# Mutating a nanobody against ribosomal protein uL29

The surface covered by this nanobody was a mostly helical face of large ribosomal subunit protein uL29 from a Saprospiraceae bacterium. It combined hydrophobic side chains with several glutamates and an arginine, and a loop alongside offered hydrogen-bonding groups. All structures and outcomes here were computed by structure prediction, not measured.

Target sequence: MGLKKYNEFSKMQDAALQEELKSAKARINSMKFEHKVKGLSNPTTITHLRREIAQMSTELTKRKNTAN

Starting nanobody: QVQLVESGGGLVQAGGSLRLSCAVSGRTFSIKAMGWFRQAPGKEREFVAGISRVVPYSYVADSAKGRFTISRDNAKNSVYLQMDSLKPEDTALYYCAALEILFLGLPLEEELVDYWGQGTQVTVSS

Predicted complex (target, then binder):
Amino acid sequence: MGLKKYNEFSKMQDAALQEELKSAKARINSMKFEHKVKGLSNPTTITHLRREIAQMSTELTKRKNTAN
Amino acid sequence: QVQLVESGGGLVQAGGSLRLSCAVSGRTFSIKAMGWFRQAPGKEREFVAGISRVVPYSYVADSAKGRFTISRDNAKNSVYLQMDSLKPEDTALYYCAALEILFLGLPLEEELVDYWGQGTQVTVSS
Repeated sequence: MGLKKYNEFSKMQDAALQEELKSAKARINSMKFEHKVKGLSNPTTITHLRREIAQMSTELTKRKNTAN
Repeated sequence: QVQLVESGGGLVQAGGSLRLSCAVSGRTFSIKAMGWFRQAPGKEREFVAGISRVVPYSYVADSAKGRFTISRDNAKNSVYLQMDSLKPEDTALYYCAALEILFLGLPLEEELVDYWGQGTQVTVSS
């Protein structure tokens, strides 16, 4: 799952990947706030989304290093 | 601003097939993933299948694996659930779900769903 899923991010264009990363970061912030106020029924969701954010961030950093 | 219109539910005998459709209208470009959940009487709503609109990635829950197939037609802003070899245990209200973020985690989490359909009833008789 992790390597196969990361491979799907690696196929995305830079602009699309940056947009998705921004959207995911906004969503996790909204979920953290909801958790503090109401308590989420499944905190594992935050962990899974955090992992996907990390994978997208890693790919973007990799592209910057390759372009240099 | 986003509406989901479900169709295709109904009454079918065990072993039969149904195809559910869900059409998205409104700000369709913001939808990155779609899927199906179901809720049987007295049970919690559970994930059935999901598909990305951005990458070639889909998932079908273990309970339906090999029997249900999810597909998409991005030109029609639609997602489909082909349900074959139906069992009485598949009787439930089936909901279309849409997400504005790309999420490849499995199964899809209800907390990430941004829009829900009204639901379409599937009843499988023995």

Numbering runs sequentially along each chain, without an antibody scheme. The binder's CDR3 loop supplied most of the starting contacts, with help from CDR1 and CDR2. Each variant was built on and compared with the reference, the best design up to that point.

## L104->W and E111->Y

The variant with L104->W and E111->Y, both in CDR3, ranked worse than the start. Binder L104 had rested against target K5 and F9, while E111 had hydrogen-bonded to target S41 and the N42 backbone. The variant could not be placed reliably, so crowding by the larger rings was only a possible explanation.

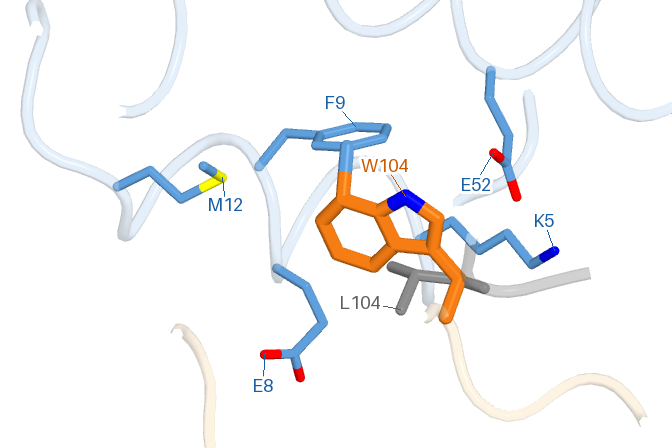
L104->W is shown near target K5, F9 and E52, with the old side chain gray, the new one orange and target residues blue. In every panel, a dashed line is a polar contact in that particular model; the text counts only contacts that most of the models share.

## G105->D, E111->Y and D114->S

Together, G105->D, E111->Y and D114->S were predicted to be deleterious. In CDR3, the G105 backbone had bonded to target E52, and D114 had formed a salt bridge with target R27. No dependable complex emerged. Placing an acid beside E52, or removing either existing carboxylate, could have been costly.

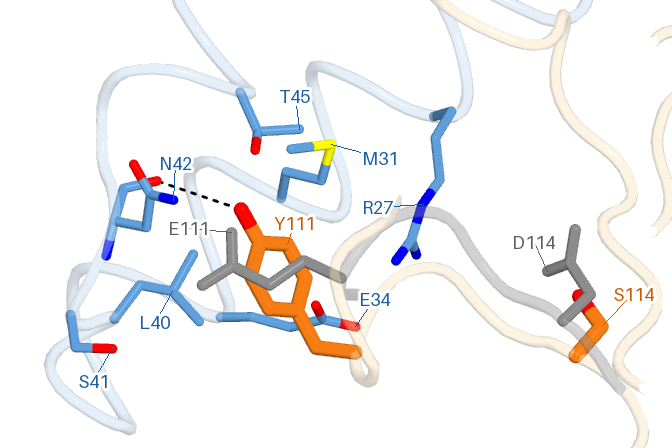
E111->Y and D114->S appear with target R27, L40, S41 and N42.

## V55->I and E111->G

Combining V55->I with E111->G gave an expected weaker binder. V55 in CDR2 had touched target E8 and M12. Isoleucine added little bulk, whereas glycine removed the whole side chain facing the target loop. That made E111->G the likelier cause, although the variant's position was too uncertain to check.

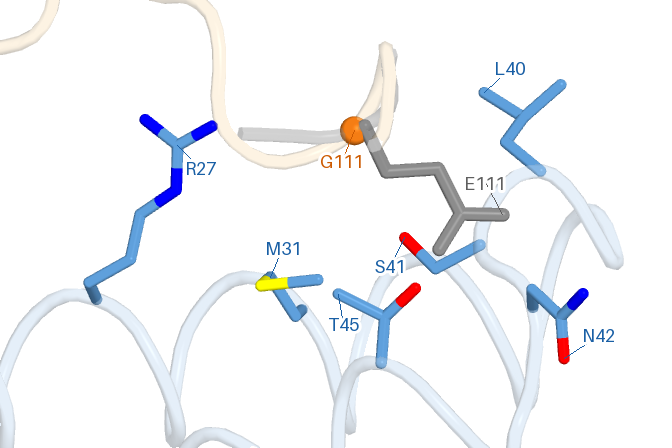
E111->G is drawn beside target L40, S41 and N42.

## L104->N, G105->S and E111->T

The CDR3 mutations L104->N, G105->S and E111->T ranked worse, leaving the start as the reference. No trustworthy new contacts were available. Asparagine may have suited target F9 less well than the hydrophobic leucine, and threonine lacked glutamate's charge and reach toward the target loop.

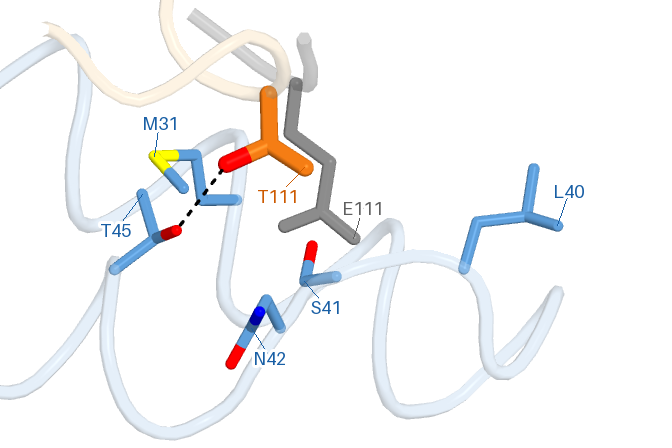
E111->T is shown with target L40, S41, N42 and T45.

## G105->Q and E109->H

With G105->Q and E109->H in CDR3, the design ranked better and became the reference. Binder Q105 kept the backbone bond to target E52, while its new side chain lay against target H48, R51 and E52 and hydrogen-bonded to E52 and Q55. An amide can both donate and accept hydrogen bonds, which plausibly suited this polar patch.

Binder residue 109 kept its bond to target T45 and exchanged N42 for H48. Nearby, binder F103 traded packing against target E52 for a backbone bond. Neither mutation could be credited alone.

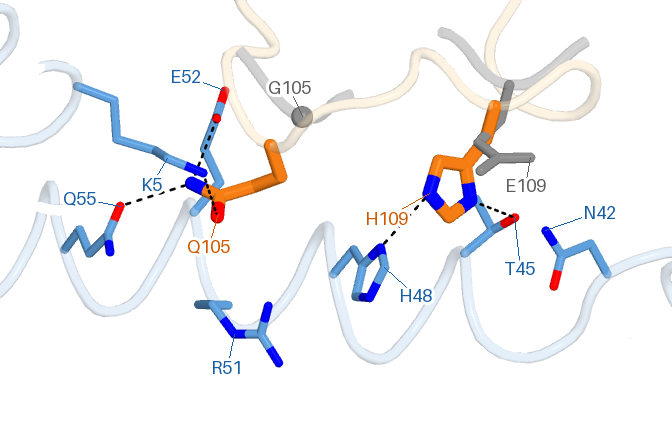
G105->Q and E109->H appear among target T45, H48, R51, E52 and Q55.

## P56->D, H109->F and E111->D

The set P56->D, H109->F and E111->D was predicted to be deleterious. In CDR2, D56 nearly lost the contact proline had made with target E8. Binder F109 packed against target N42, T45 and H48 but gave up histidine's hydrogen bonds. Binder D111 retained bonds to target S41, T45 and the N42 backbone, losing one to the S41 backbone. Any of these losses might have mattered.

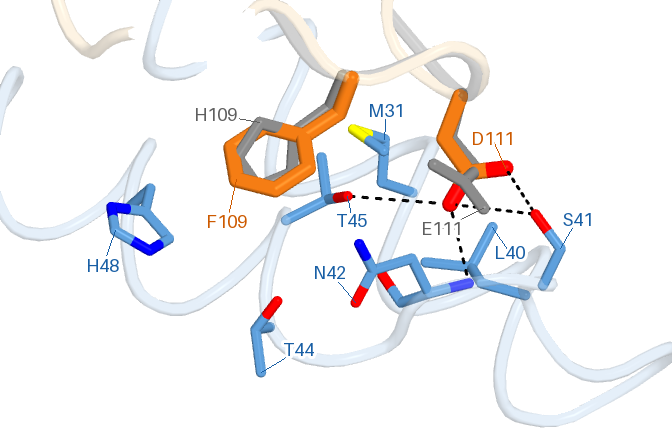
H109->F and E111->D are drawn with target S41, N42, T45 and H48.

## A33->T, H109->F and E111->D

The set A33->T, H109->F and E111->D was predicted to be beneficial and was carried forward. Binder F109 lay against target T44, T45 and H48, and D111 held the loop as in the preceding variant. Residue 33 in CDR1 had no lasting target contact before or after. The two variants differed only at binder positions 33 and 56, so an indirect benefit from threonine, the retained proline, or both could explain the reversal.

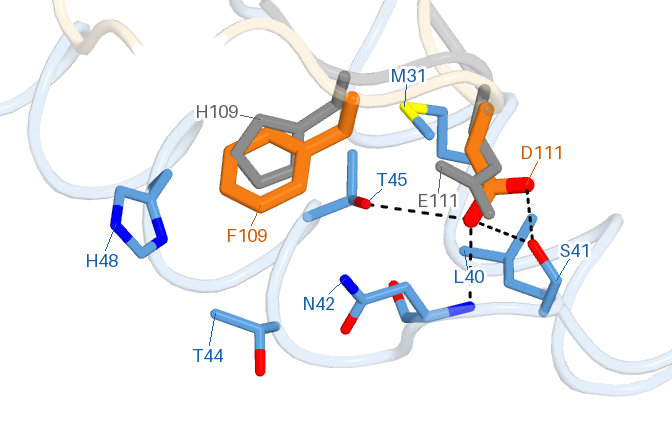
H109->F and E111->D appear beside target L40, S41, T44, T45 and H48.

## V55->K and D111->H

Introducing V55->K and D111->H made the design rank far worse. Lysine put a charge where binder V55 had met target E8 and M12, and histidine replaced the binder carboxylate at target S41, N42 and T45. Without a reliable model of the complex, both remained suspects.

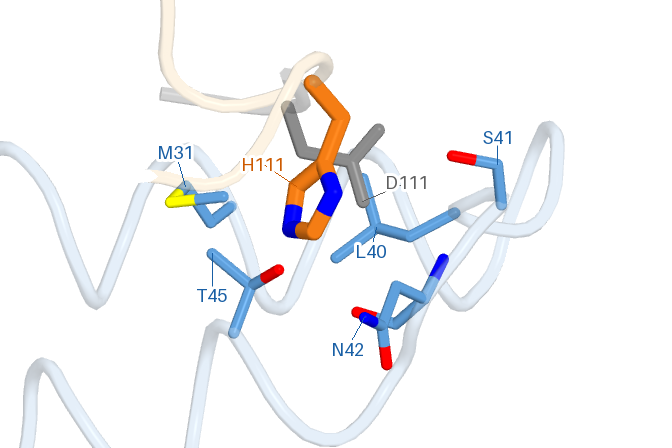
D111->H is laid onto the earlier design's pose near target S41, N42 and T45.

## T28->V, P56->D and E100->R

T28->V, P56->D and E100->R yielded an expected stronger binder, which became the reference. Neither residue 28 in CDR1 nor residue 100 in CDR3 contacted the target consistently, and D56 only grazed target E8. Target R27 gained a backbone hydrogen bond from binder D111 while losing its bond to L112 and salt bridge to D114.

These contacts did not explain the gain. The result did show that D56 could be accommodated in a better-ranked design.

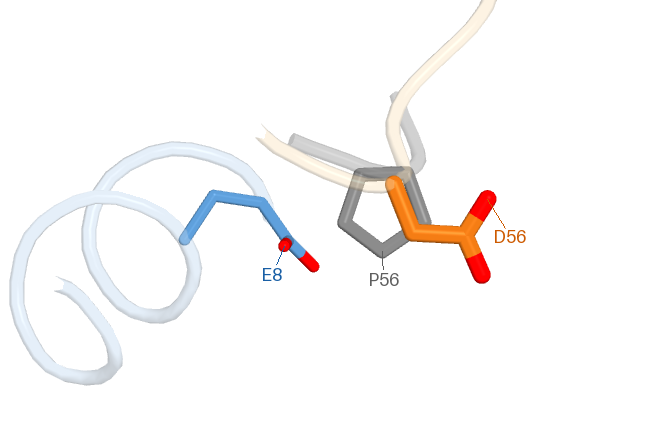
P56->D is shown next to target E8.

## F109->A and D111->E

The pair F109->A and D111->E ranked worse. In the reference, binder F109 touched target N42, T45 and H48, whereas alanine reached only T45. The longer E111 picked up target M31 but lost L40 and the bond to the S41 backbone. Reduced packing or a poorer fit to the loop may have been responsible.

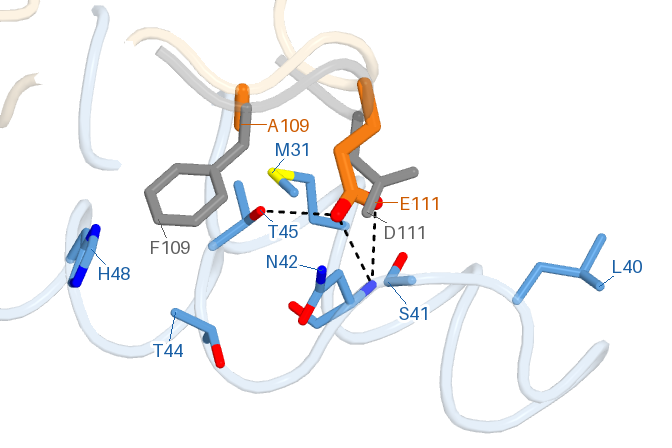
F109->A and D111->E appear with target M31, L40, S41, T45 and H48.

## I31->V, S58->T, L106->G and F109->S

The combination of I31->V, S58->T, L106->G and F109->S ranked better, and all four were kept. Binder S109 replaced broad aromatic packing with contact and a hydrogen bond to target T45, a bond alanine's side chain could not offer. Residues 31 in CDR1 and 58 in CDR2 made no persistent contact, and G106 in CDR3 lost a marginal one with target K5.

Elsewhere, binder K32 gained a salt bridge to target E19, while binder Y57 lost target E8 and binder D111 lost target T45. The benefit could not be assigned to one change.

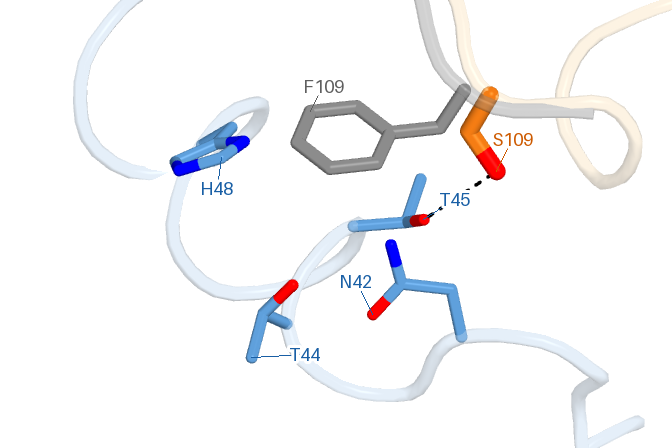
F109->S is drawn among target N42, T44, T45 and H48.

## D56->R, D111->Y and D114->E

D56->R, D111->Y and D114->E were predicted to be strongly deleterious, and no credible binding arrangement remained. Binder D56 and D114 had only brushed target E8 and R27, respectively, while D111 had bonded to target R27, S41 and N42. Replacing that compact acid with a large ring seemed the likeliest cause.

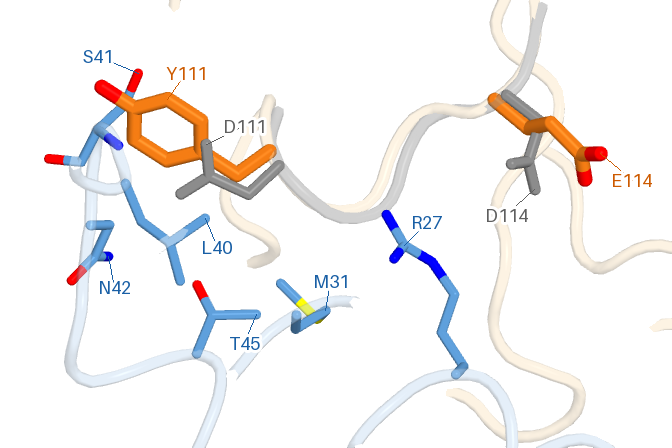
D111->Y and D114->E are overlaid on the earlier design's pose beside target R27, S41 and N42.

## K32->R, Y59->L, S109->G and L112->K

A much weaker binder was expected from K32->R, Y59->L, S109->G and L112->K. In CDR3, L112 had packed against target M31 and T45, where a lysine charge might have been hard to bury. Glycine removed the S109 hydroxyl, and arginine reshaped the binder's partner for target E19 and E20. Y59 in CDR2 had made no steady contact. The variant's placement was too uncertain to separate these effects.

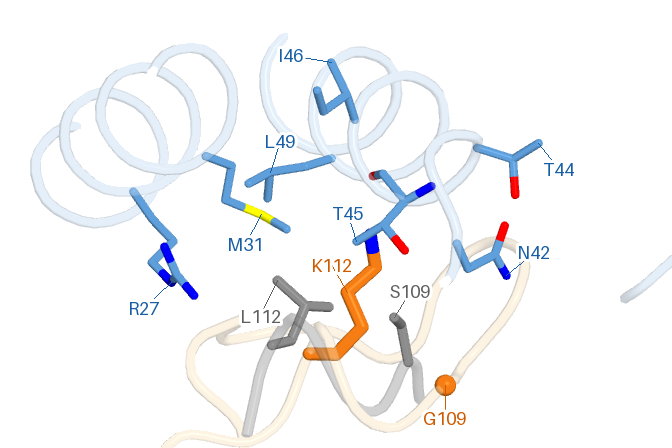
L112->K and S109->G are laid onto the earlier design's pose near target M31, T45 and L49.

## L104->I and L112->F

With L104->I and L112->F, the design ranked far worse. Binder I104 retained target F9 and the backbone bond to E52, while F112 kept target M31 and T45 and added L49. Binder D111 regained its bond to target T45, but Y57 lost target K5 and Q105 lost target H48. These modest shifts did not explain so large a drop, though altered branching or bulk may have strained the fit.

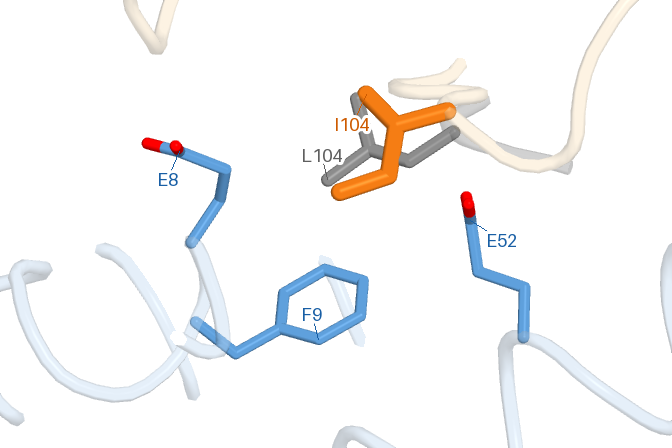
L104->I is shown with target E8, F9 and E52.

## Q105->S and D111->G

The prediction for Q105->S with D111->G was strongly deleterious, and the binder had no well-defined position. Serine was probably too short to reproduce glutamine's contacts with target H48, R51, E52 and Q55, and glycine offered no side chain to target S41 and N42. Two polar attachments of CDR3 may thus have weakened together.

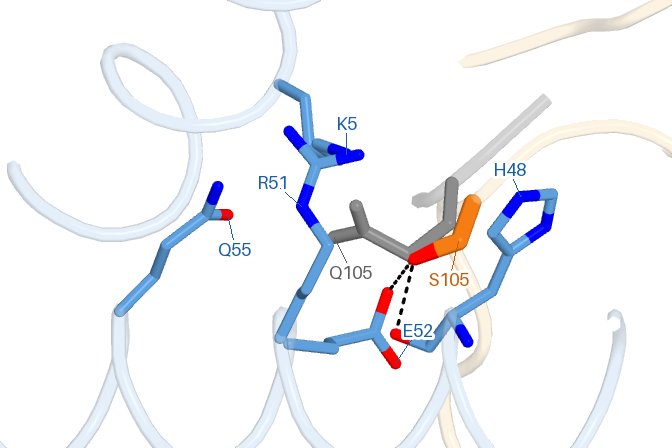
Q105->S appears beside target H48, R51, E52 and Q55.

## F103->N, S109->Q and D111->V

The variant carrying F103->N, S109->Q and D111->V ranked far worse. In CDR3, it removed the ring lying against target H48 and L49, lengthened the side chain at target T45, and presented nonpolar valine to the target loop. Each was a plausible cost, but no reliable structure distinguished them.

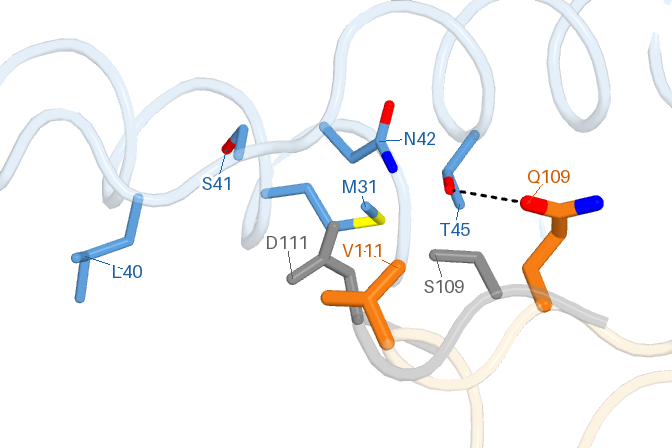
S109->Q and D111->V are drawn with target L40, S41, N42 and T45.

## I101->L, Q105->G and D111->E

I101->L, Q105->G and D111->E were expected to give a much weaker binder. In CDR3, L101 kept target S23, R27 and L49 and added A24, but G105 only skimmed the patch glutamine had engaged. Binder E111 kept its bond to the target N42 backbone while losing those to R27 and S41, and binder F103 lost its backbone bond to target E52. The lost hydrogen bonds offered the simplest explanation.

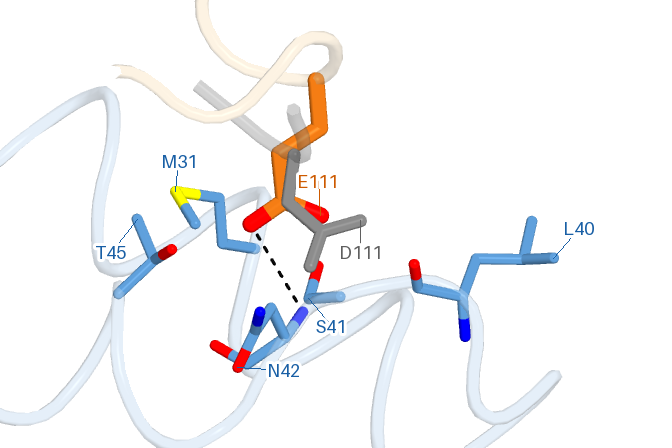
D111->E is shown near target M31, L40, S41 and N42.

## The final design and what the target favored

The best design combined T28->V, I31->V, A33->T, P56->D, S58->T, E100->R, G105->Q, L106->G, E109->S and E111->D. It ranked far better than the start, with moderate confidence in its predicted interface.

Final sequence: QVQLVESGGGLVQAGGSLRLSCAVSGRVFSVKTMGWFRQAPGKEREFVAGISRVVDYTYVADSAKGRFTISRDNAKNSVYLQMDSLKPEDTALYYCAALRILFLQGPLSEDLVDYWGQGTQVTVSS

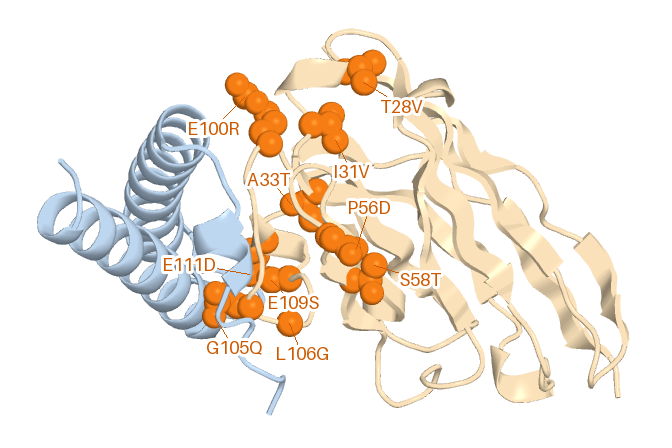
The final complex shows the target in pale blue and the binder in pale orange, with side chains that differ from the start as orange spheres.

The predictions favored a hydrophobic CDR3 core, with binder I101, L102, F103, L104 and L112 covering target F9, M12, M31 and L49. Shape appeared to matter too, since a pair of hydrophobic swaps at 104 and 112 fared badly. Outside CDR3, binder K32 supplied a positive charge for target E19 and E20, and V55 and Y57 added packing.

Around that core, the favored binder had a long amide at 105 for target E52 and Q55, and an acid at 111, most likely aspartate, for the target loop at S41 and N42. Every variant without an acid at 111 lost a reliable placement, although each also carried other mutations. Binder position 109 was more permissive, with histidine, phenylalanine and serine each appearing in an improvement.

The predictions argued against combinations that removed the acid at 111, shortened Q105, or put polar or charged side chains at binder positions 55, 103, 104 or 112. Because no mutation was tested alone, these preferences remained inferences.